# Reading the interface of a minibinder for SigW

The target is SigW, an ECF RNA polymerase sigma factor from Eubacteriales. Its site is mostly helical, with connecting loops, and mixes hydrophobic and charged side chains.

Target sequence: MQHQEDVLIEKAKKGDVESFELLIGAYQKKAFNIAYRILGNLEDANDMTQEALVKVYRSIHNFKGNSSFSTWLYSIVNNVCIDFIRKNKKTKLLYIDGQQEEGAYTKELPDEMNTPECLFEKNEVKKMIHDAINQLNYEQRKIIVLRDIQGFSYQEIAEILDISVGTVKSRINRGRNHLKLLIGEGMKVTS

Starting minibinder, 65 residues: QKLKSKKYSIEDLKLFIEFQEGYRNTAAEYYEEGDPNVTKEEVEDYEEFIKELKELLEEFEKLAQ

This is the structural model for those sequences.
């Protein structure tokens, strides 16, 4: 499986459109789900997923393999969505206004995000990430989600949360330290 | 599993580190392209977080031996 993917990656780097389409076919649903989680809007998520895949196509010759292809691809999806939000200034309305204690403003994802195929293939990595982040207190969870899941810069987080950049940095550092402890606790044997 | 086993494995942490390395690489790319909202410090902070996660990973790899 990984060797088959490596072949498609190398052909796509050389401009082989059919190999790129085969390679991306395995990731389109995952890319959409990431975009939908960020944007909260099906139409925008579809649009930004397509834009991200175009950027992946144009940038694949720059993929150096210091991460897995899927991680590289998902980071591009994330950043395309962040750029969309920056240009349209929607993040303050979609995420922060929706963060009234348990997401009264948070849109529920469609059931297709919970399909057996989606849950089965991604749940091991996503499960740890989501589970550990969900154990953070609400304030830490918000800033860690904005930084380490959504990819907002310190300046953007400062604007979203209406706090100083210095406060953003210190809260991220504390949240990351707490997250590290939670990950370590989850790795220990419990009784 | 919820009562007597580890919640997370060494492999889970390895995958999380790999995920963070992807974010670090994307941030570095935006910084090199001149994105005004991404600083070198932010890339360095990802690198420090990754280093700390790798130290945690090493700790548990030693315990598993």
């Amino acid at each position: 499986m990984q060797h088959q993917e490596d072949v498609l990656i190398e052909k796509a780097k050389k401009g082989d459109v059919e190999s790129f389409e085969l390679l991306i076919g395995a990731y389109q649903k995952k890319a959409f789900n990431i975009a939908y989680r960020i944007l909260g809007n099906l139409e925008d998520a579809n649009d930004m997923t397509q834009e991200a895949l175009v950027k992946v196509y144009r940038s694949i010759h720059n993929f150096k393999g210091n991460s897995s292809f899927s991680t590289w691809l998902y980071s591009i999806v994330n950043n395309v969505c962040i750029d969309f939000i920056r240009k349209n200034k929607k993040t303050k309305l979609l995420y922060i206004d929706g963060q009234q204690e348990e997401g009264a403003y948070t849109k529920e994802l469609p059931d297709e995000m919970n399909t057996p195929e989606c849950l089965f293939e991604k749940n091991e990595v996503k499960k740890m990430i989501h589970d550990a982040i969900n154990q953070l207190n609400y304030e830490q969870r918000k800033i860690i989600v904005l930084r380490d899941i959504q990819g907002f810069s310190y300046q953007e987080i400062a604007e979203i949360l209406d706090i100083s950049v210095g406060t953003v940095k210190s809260r991220i550092n504390r949240g990351r330290n707490h997250l590290k402890l939670l990950i370590g606790e989850g790795m220990k044997v419990t009784s | 599993q919820k009562l007597k086993s580890k919640k997370y494995s060494i492999e889970d942490l390895k995958l999380f580190i790999e995920f963070q390395e992807g974010y670090r690489n994307t941030a570095a790319e935006y910084y090199e392209e001149g994105d005004p909202n991404v600083t070198k410090e932010e890339v360095e902070d990802y690198e420090e977080f990754i280093k700390e996660l790798k130290e945690l990973l090493e700790e548990f790899e030693k315990l598993a031996q």

All structures and binding changes here come from a model's predictions, not from measurements. Each mutant is made from and compared with the reference, the best design so far, which is replaced only when a mutant ranks better.

## 1. F49K

Can lysine replace the binder's Phe49 in helix 2?

Result: The mutant ranks far worse. Phe49 rests against target Arg176, whereas the lysine version cannot be placed with confidence. Trading a ring for a positive charge beside arginine probably costs packing and adds repulsion.

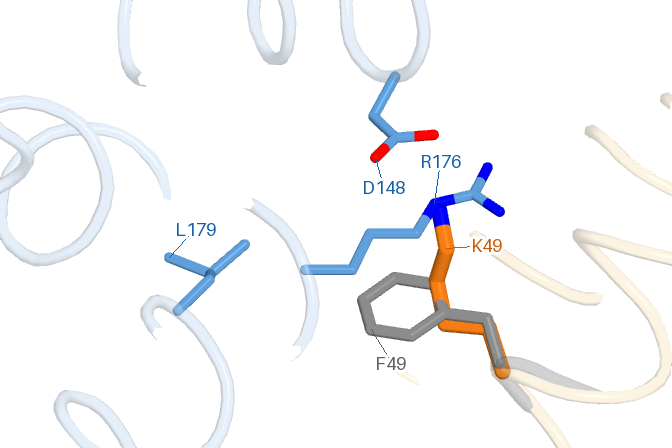
F49K, with the old side chain gray, the new one orange, and target Asp148, Arg176 and Leu179 blue. These views use one predicted model apiece and draw its polar contacts as dashes; the text goes by what most predictions agree on, which may be fewer bonds.

## 2. D12N

What if the binder's Asp12, in helix 1, becomes neutral asparagine?

Result: This is expected to reduce affinity. Asparagine keeps the contact with target Met128, adds Val125 and hydrogen-bonds to the Glu124 backbone. However, the binder shifts, and its Lys6 and Lys7 lose interactions, which may outweigh the gains.

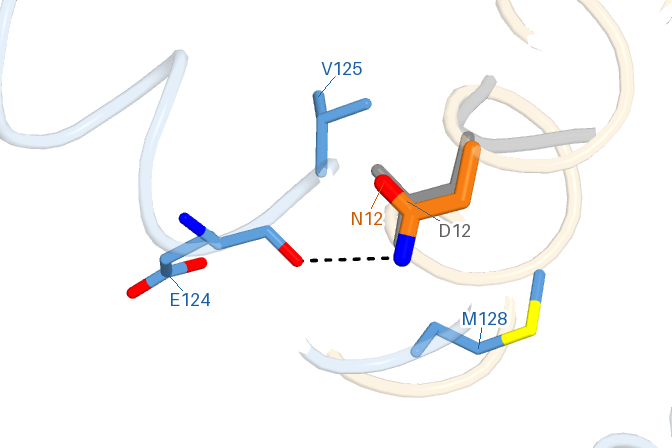
D12N beside target Glu124, Val125 and Met128.

## 3. E42R

How does a charge reversal at the binder's Glu42, in helix 2, fare?

Result: It comes out far behind in the prediction. Glu42 forms a salt bridge with target Arg147, lies against Ser153 and Tyr154, and hydrogen-bonds to the Tyr154 backbone. Arginine yields no reliable pose, plausibly because Arg147 repels it.

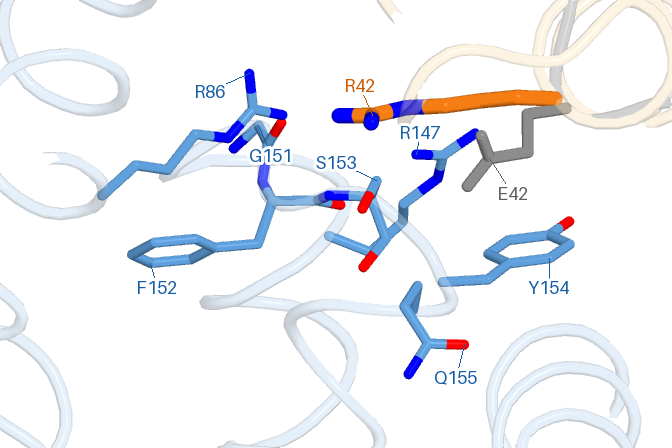
E42R among target residues including Arg147, Ser153 and Tyr154.

## 4. G22E

What happens when the binder's Gly22, in helix 1, gains an acidic side chain?

Result: The mutant ranks worse. Glycine only grazes target Ser67 and Thr71, and glutamate finds no lasting partner. Farther away, binder Lys6 and Lys7 lose contacts with target Val189 and Asp131, but nothing local explains the decline.

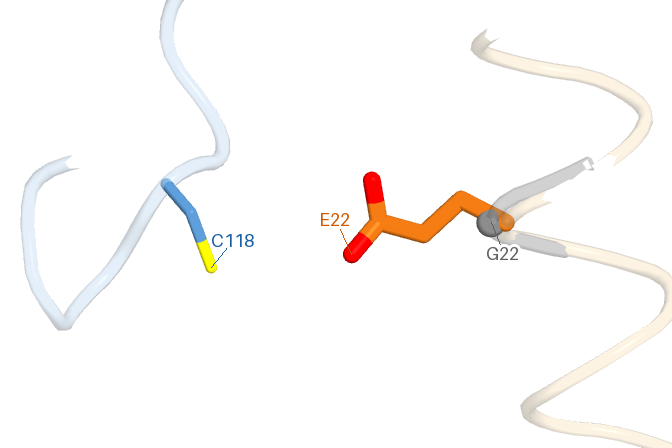
G22E with target Cys118.

## 5. L13K

Does lysine suit the place of the binder's Leu13 in helix 1?

Result: A large drop in affinity is predicted. Leucine packs against target Met187, and with lysine the model settles on no dependable arrangement. A charge likely fits this hydrophobic patch poorly.

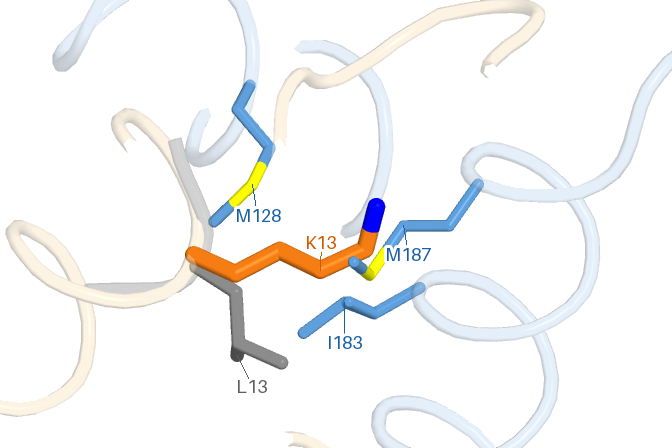
L13K near target Met128, Ile183 and Met187.

## 6. F16V

What follows from shrinking the binder's Phe16, in helix 1, to valine?

Result: The ranking hardly moves. The ring contacts target Ile129, Leu179 and Ile183, while valine contacts Met128 and Ile129. Staying hydrophobic may be enough, perhaps helped by new packing between binder Phe19 and target Val125.

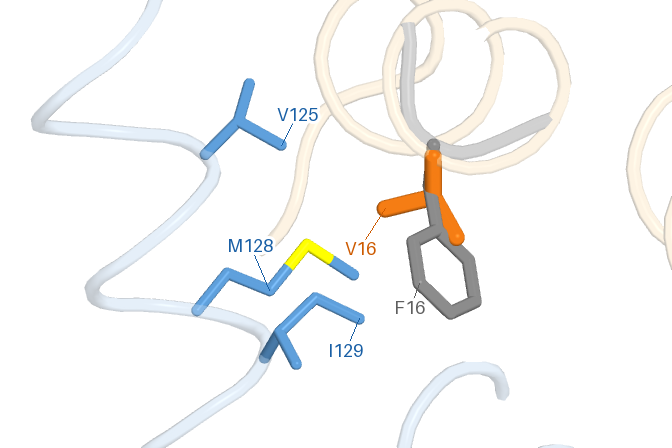
F16V with target Val125, Met128 and Ile129.

## 7. S5Q

How does glutamine compare with Ser5 in the binder's opening loop?

Result: The two come out about level. Either residue merely brushes target Thr190, so the longer side chain seems to have little to act on.

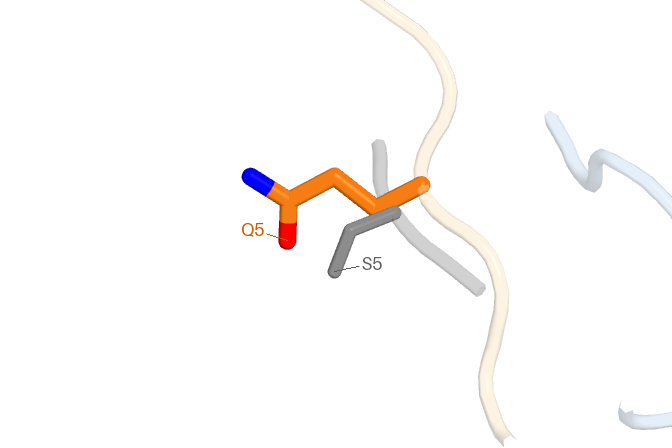
S5Q, with no target residue close enough to draw.

## 8. T26N

Can asparagine stand in for the binder's Thr26 in helix 1?

Result: Predicted affinity is about the same. Threonine touches and hydrogen-bonds to target Ser75, while asparagine holds no consistent contact. That bond appears dispensable.

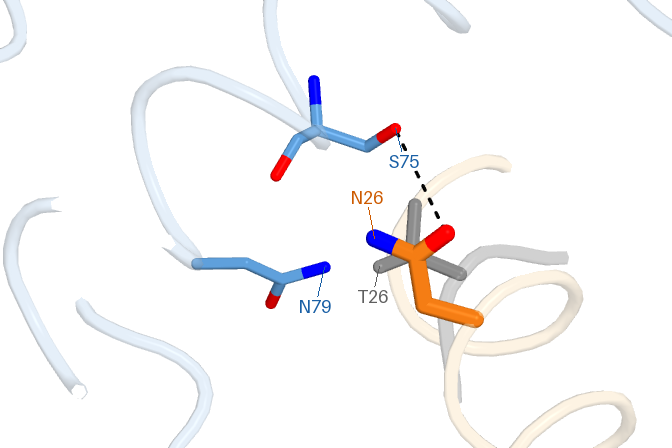
T26N near target Ser75 and Asn79.

## 9. Q20S

What if the binder's Gln20, in helix 1, is shortened to serine?

Result: The mutant roughly ties with the reference. Glutamine only just reaches target Asp148, and serine has no regular partner, suggesting there is little to lose.

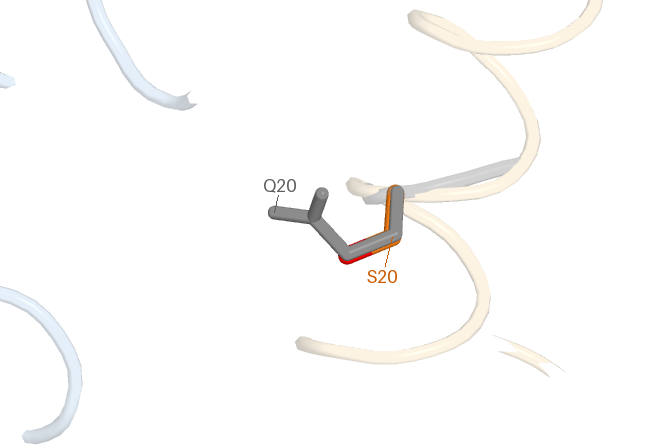
Q20S, with no target residue within drawing range.

## 10. L13Y

Would an aromatic tyrosine serve in place of the binder's Leu13?

Result: It ranks far worse. In place of leucine's fit against target Met187, there is no confidently modelled complex. Taken with L13K, this suggests a need for a nonpolar side chain of moderate size.

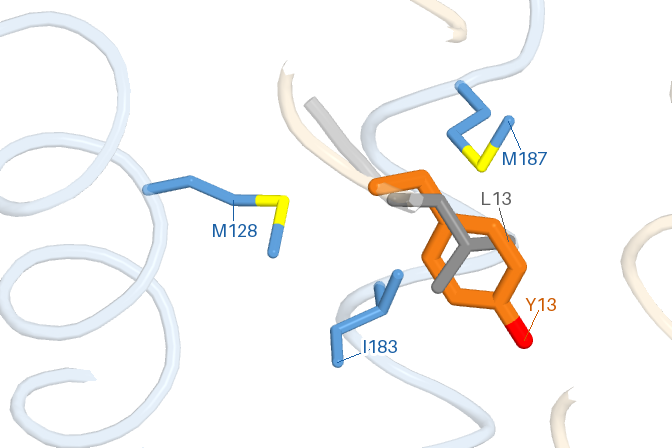
L13Y near target Met128, Ile183 and Met187.

## 11. G34N

What does asparagine do at Gly34, in the loop between the binder's helices?

Result: The prediction is essentially unchanged. Neither residue keeps in touch with the target, which may explain the tolerance.

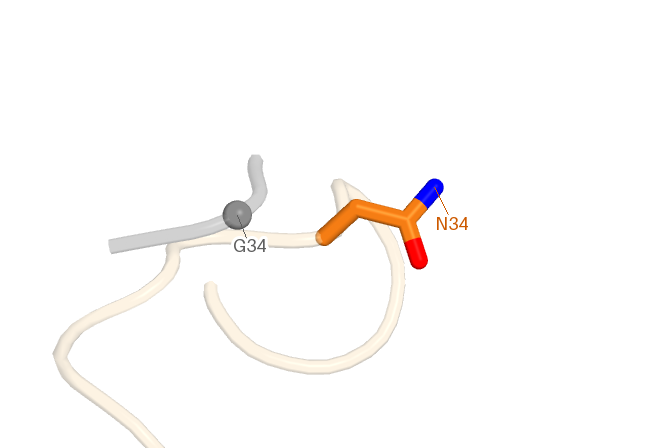
G34N, with no target residue near enough to show.

## 12. D45V

How does hydrophobic valine fare in place of the binder's Asp45 in helix 2?

Result: The mutation is expected to reduce affinity sharply. Aspartate packs against and hydrogen-bonds to target Tyr154, and its backbone bonds to Arg176. Valine leaves the binder's placement uncertain. Its side chain cannot hydrogen-bond and probably suits these polar, positively charged surroundings badly.

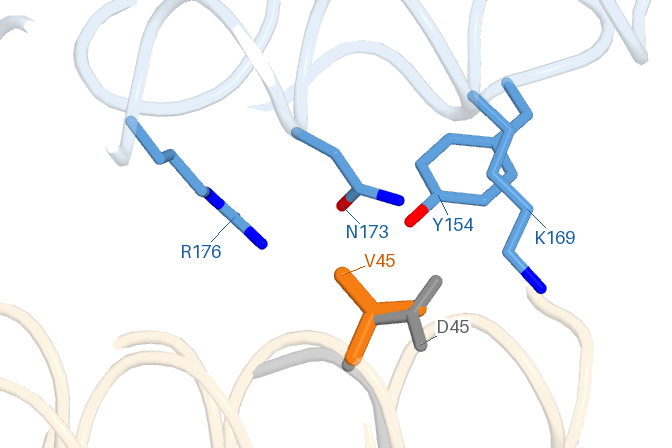
D45V among target Tyr154, Lys169, Asn173 and Arg176.

## 13. K6G

What if Lys6, in the binder's opening loop, is cut back to glycine?

Result: The mutant ranks better and becomes the reference. Lysine leans on target Val189, whereas glycine only skims Gly186, Met187 and Lys188. The contacts do not explain the gain, though removing a positive charge near target Lys188 might help.

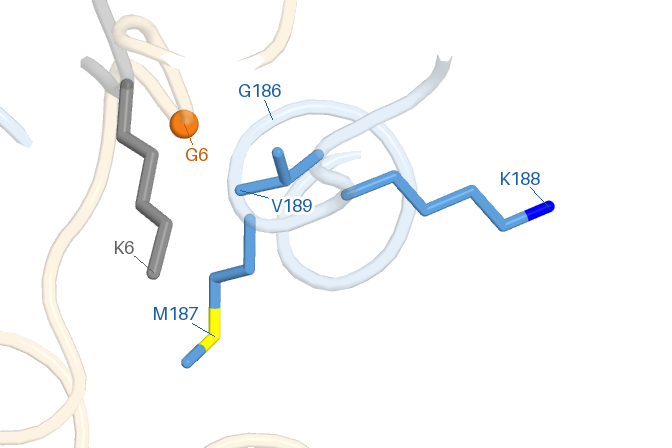
K6G beside target Gly186, Met187, Lys188 and Val189.

## 14. E42D

What happens if the binder's Glu42 keeps its charge but shortens to aspartate?

Result: This mutant comes out far ahead in the prediction, and E42D joins K6G in the reference. Aspartate retains the salt bridge to target Arg147 and the packing against Ser153 and Tyr154. It also makes backbone-mediated hydrogen bonds with Arg147 and Tyr154, which glutamate shows in the starting design but not in the K6G reference.

Nearby, binder Asp45 gains salt bridges to target Arg147 and Arg176, and binder Glu41 meets target Tyr154. The shorter acid may let this whole stretch of helix 2 sit more snugly against the basic patch.

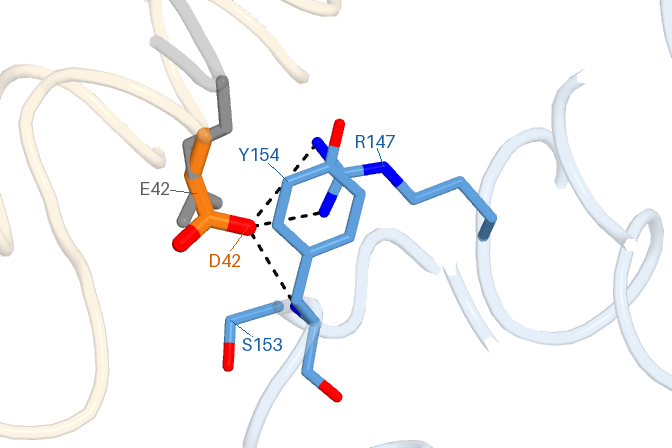
E42D with target Arg147, Ser153 and Tyr154.

## 15. Y30R

How does arginine compare with the binder's Tyr30 in helix 1?

Result: It is expected to enhance affinity, so Y30R is carried forward too. Although tyrosine touches target Asn79 in the starting design, it has no stable partner in the K6G/E42D reference. Arginine forms a salt bridge with target Glu156, a likely source of the gain, and binder Phe19 picks up target Phe120.

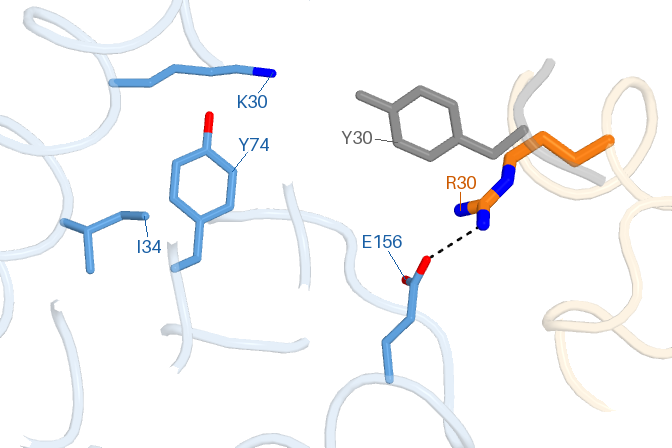
Y30R with target Lys30, Ile34, Tyr74 and Glu156.

## 16. K7E

What does reversing the charge of Lys7, in the binder's opening loop, do?

Result: The ranking stays about the same. Lysine forms a salt bridge with target Asp131 and a backbone hydrogen bond with Gly186. Glutamate keeps neither, the binder moves, and its Tyr8 loses target Met128 and Asp131. The contacts leave it unclear why this costs so little.

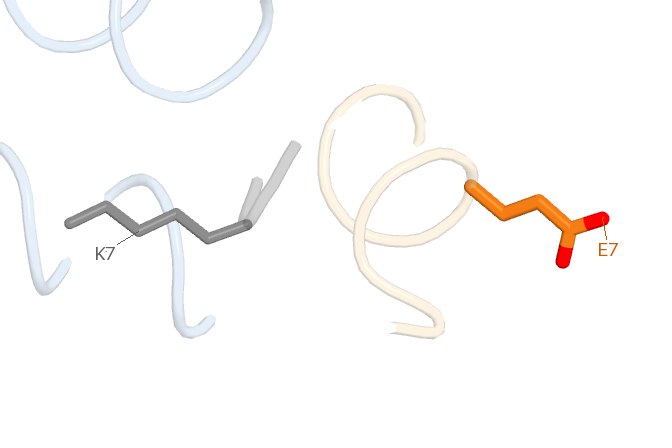
K7E, with no target residue close enough to appear.

## 17. S9L

What if the binder's Ser9, just before helix 1, becomes leucine?

Result: Little change in affinity is expected. Serine lightly touches target Met187, while leucine packs against Met128. The pose shifts and binder Lys7 lets go of target Asp131 and Gly186, so gain and loss may cancel.

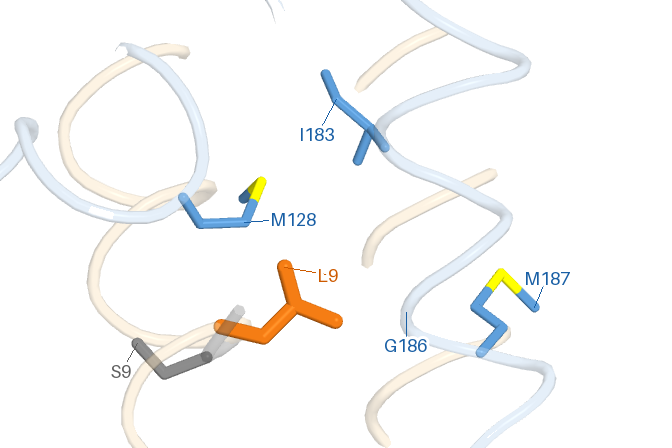
S9L near target Met128, Ile183, Gly186 and Met187.

## 18. G6L

How does leucine fare at the binder's loop position 6, now glycine?

Result: It comes out roughly even with the reference. Glycine's faint contacts give way to packing against target Met187 and Ser191. The binder repositions, gaining contacts through its Ser9 and Asp12 while losing those of Lys7. Since leucine does about as well as glycine, the K6G gain may owe more to losing lysine than to flexibility.

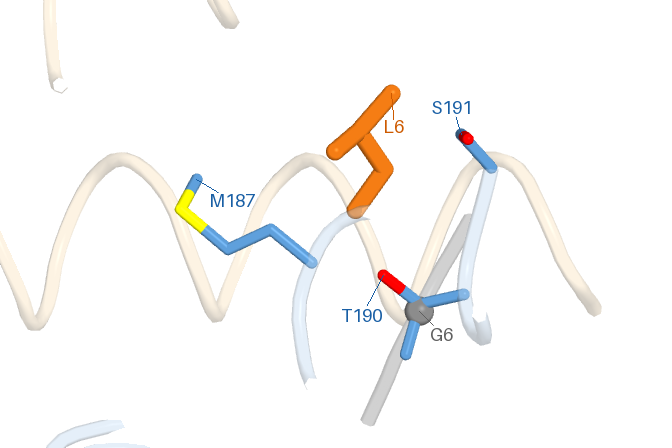
G6L with target Met187, Thr190 and Ser191.

## The resulting design

The best design carries K6G, E42D and Y30R, and ranks far better than the start.

Final sequence: QKLKSGKYSIEDLKLFIEFQEGYRNTAAERYEEGDPNVTKEDVEDYEEFIKELKELLEEFEKLAQ

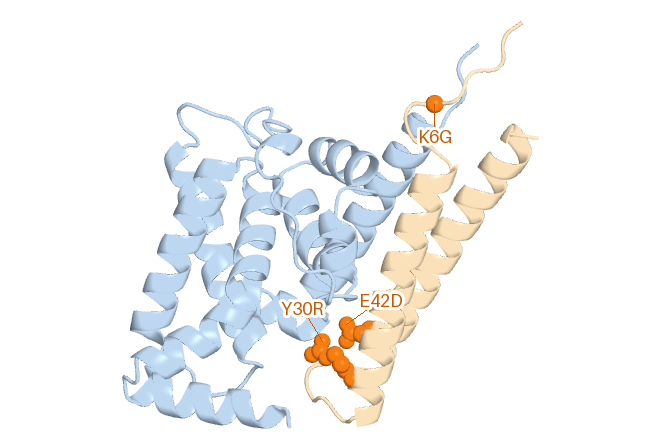
The whole final complex, with the target pale blue, the binder pale orange and the side chains that differ from the start as orange spheres.

## What SigW wants from a binder

The predictions favor acidic side chains on helix 2 facing target Arg147, Tyr154 and Arg176. Aspartate is preferred to glutamate at binder position 42, with another aspartate at 45. On helix 1, they favor arginine at position 30, opposite target Glu156.

They also favor keeping binder Leu13 against target Met187 and binder Phe49 against target Arg176. Position 16 accepts either phenylalanine or valine. Binder Tyr8, Tyr23, Tyr46 and Phe60 contribute modelled contacts as well, but no mutant tests them.

The substitutions tried at binder positions 5, 7, 9, 20, 26 and 34 make little difference, and position 6 does better as glycine or leucine than as lysine. The predictions disfavor asparagine at 12 and glutamate at 22. Above all, they argue against a positive charge at 42 or 49, valine at 45, and lysine or tyrosine at 13.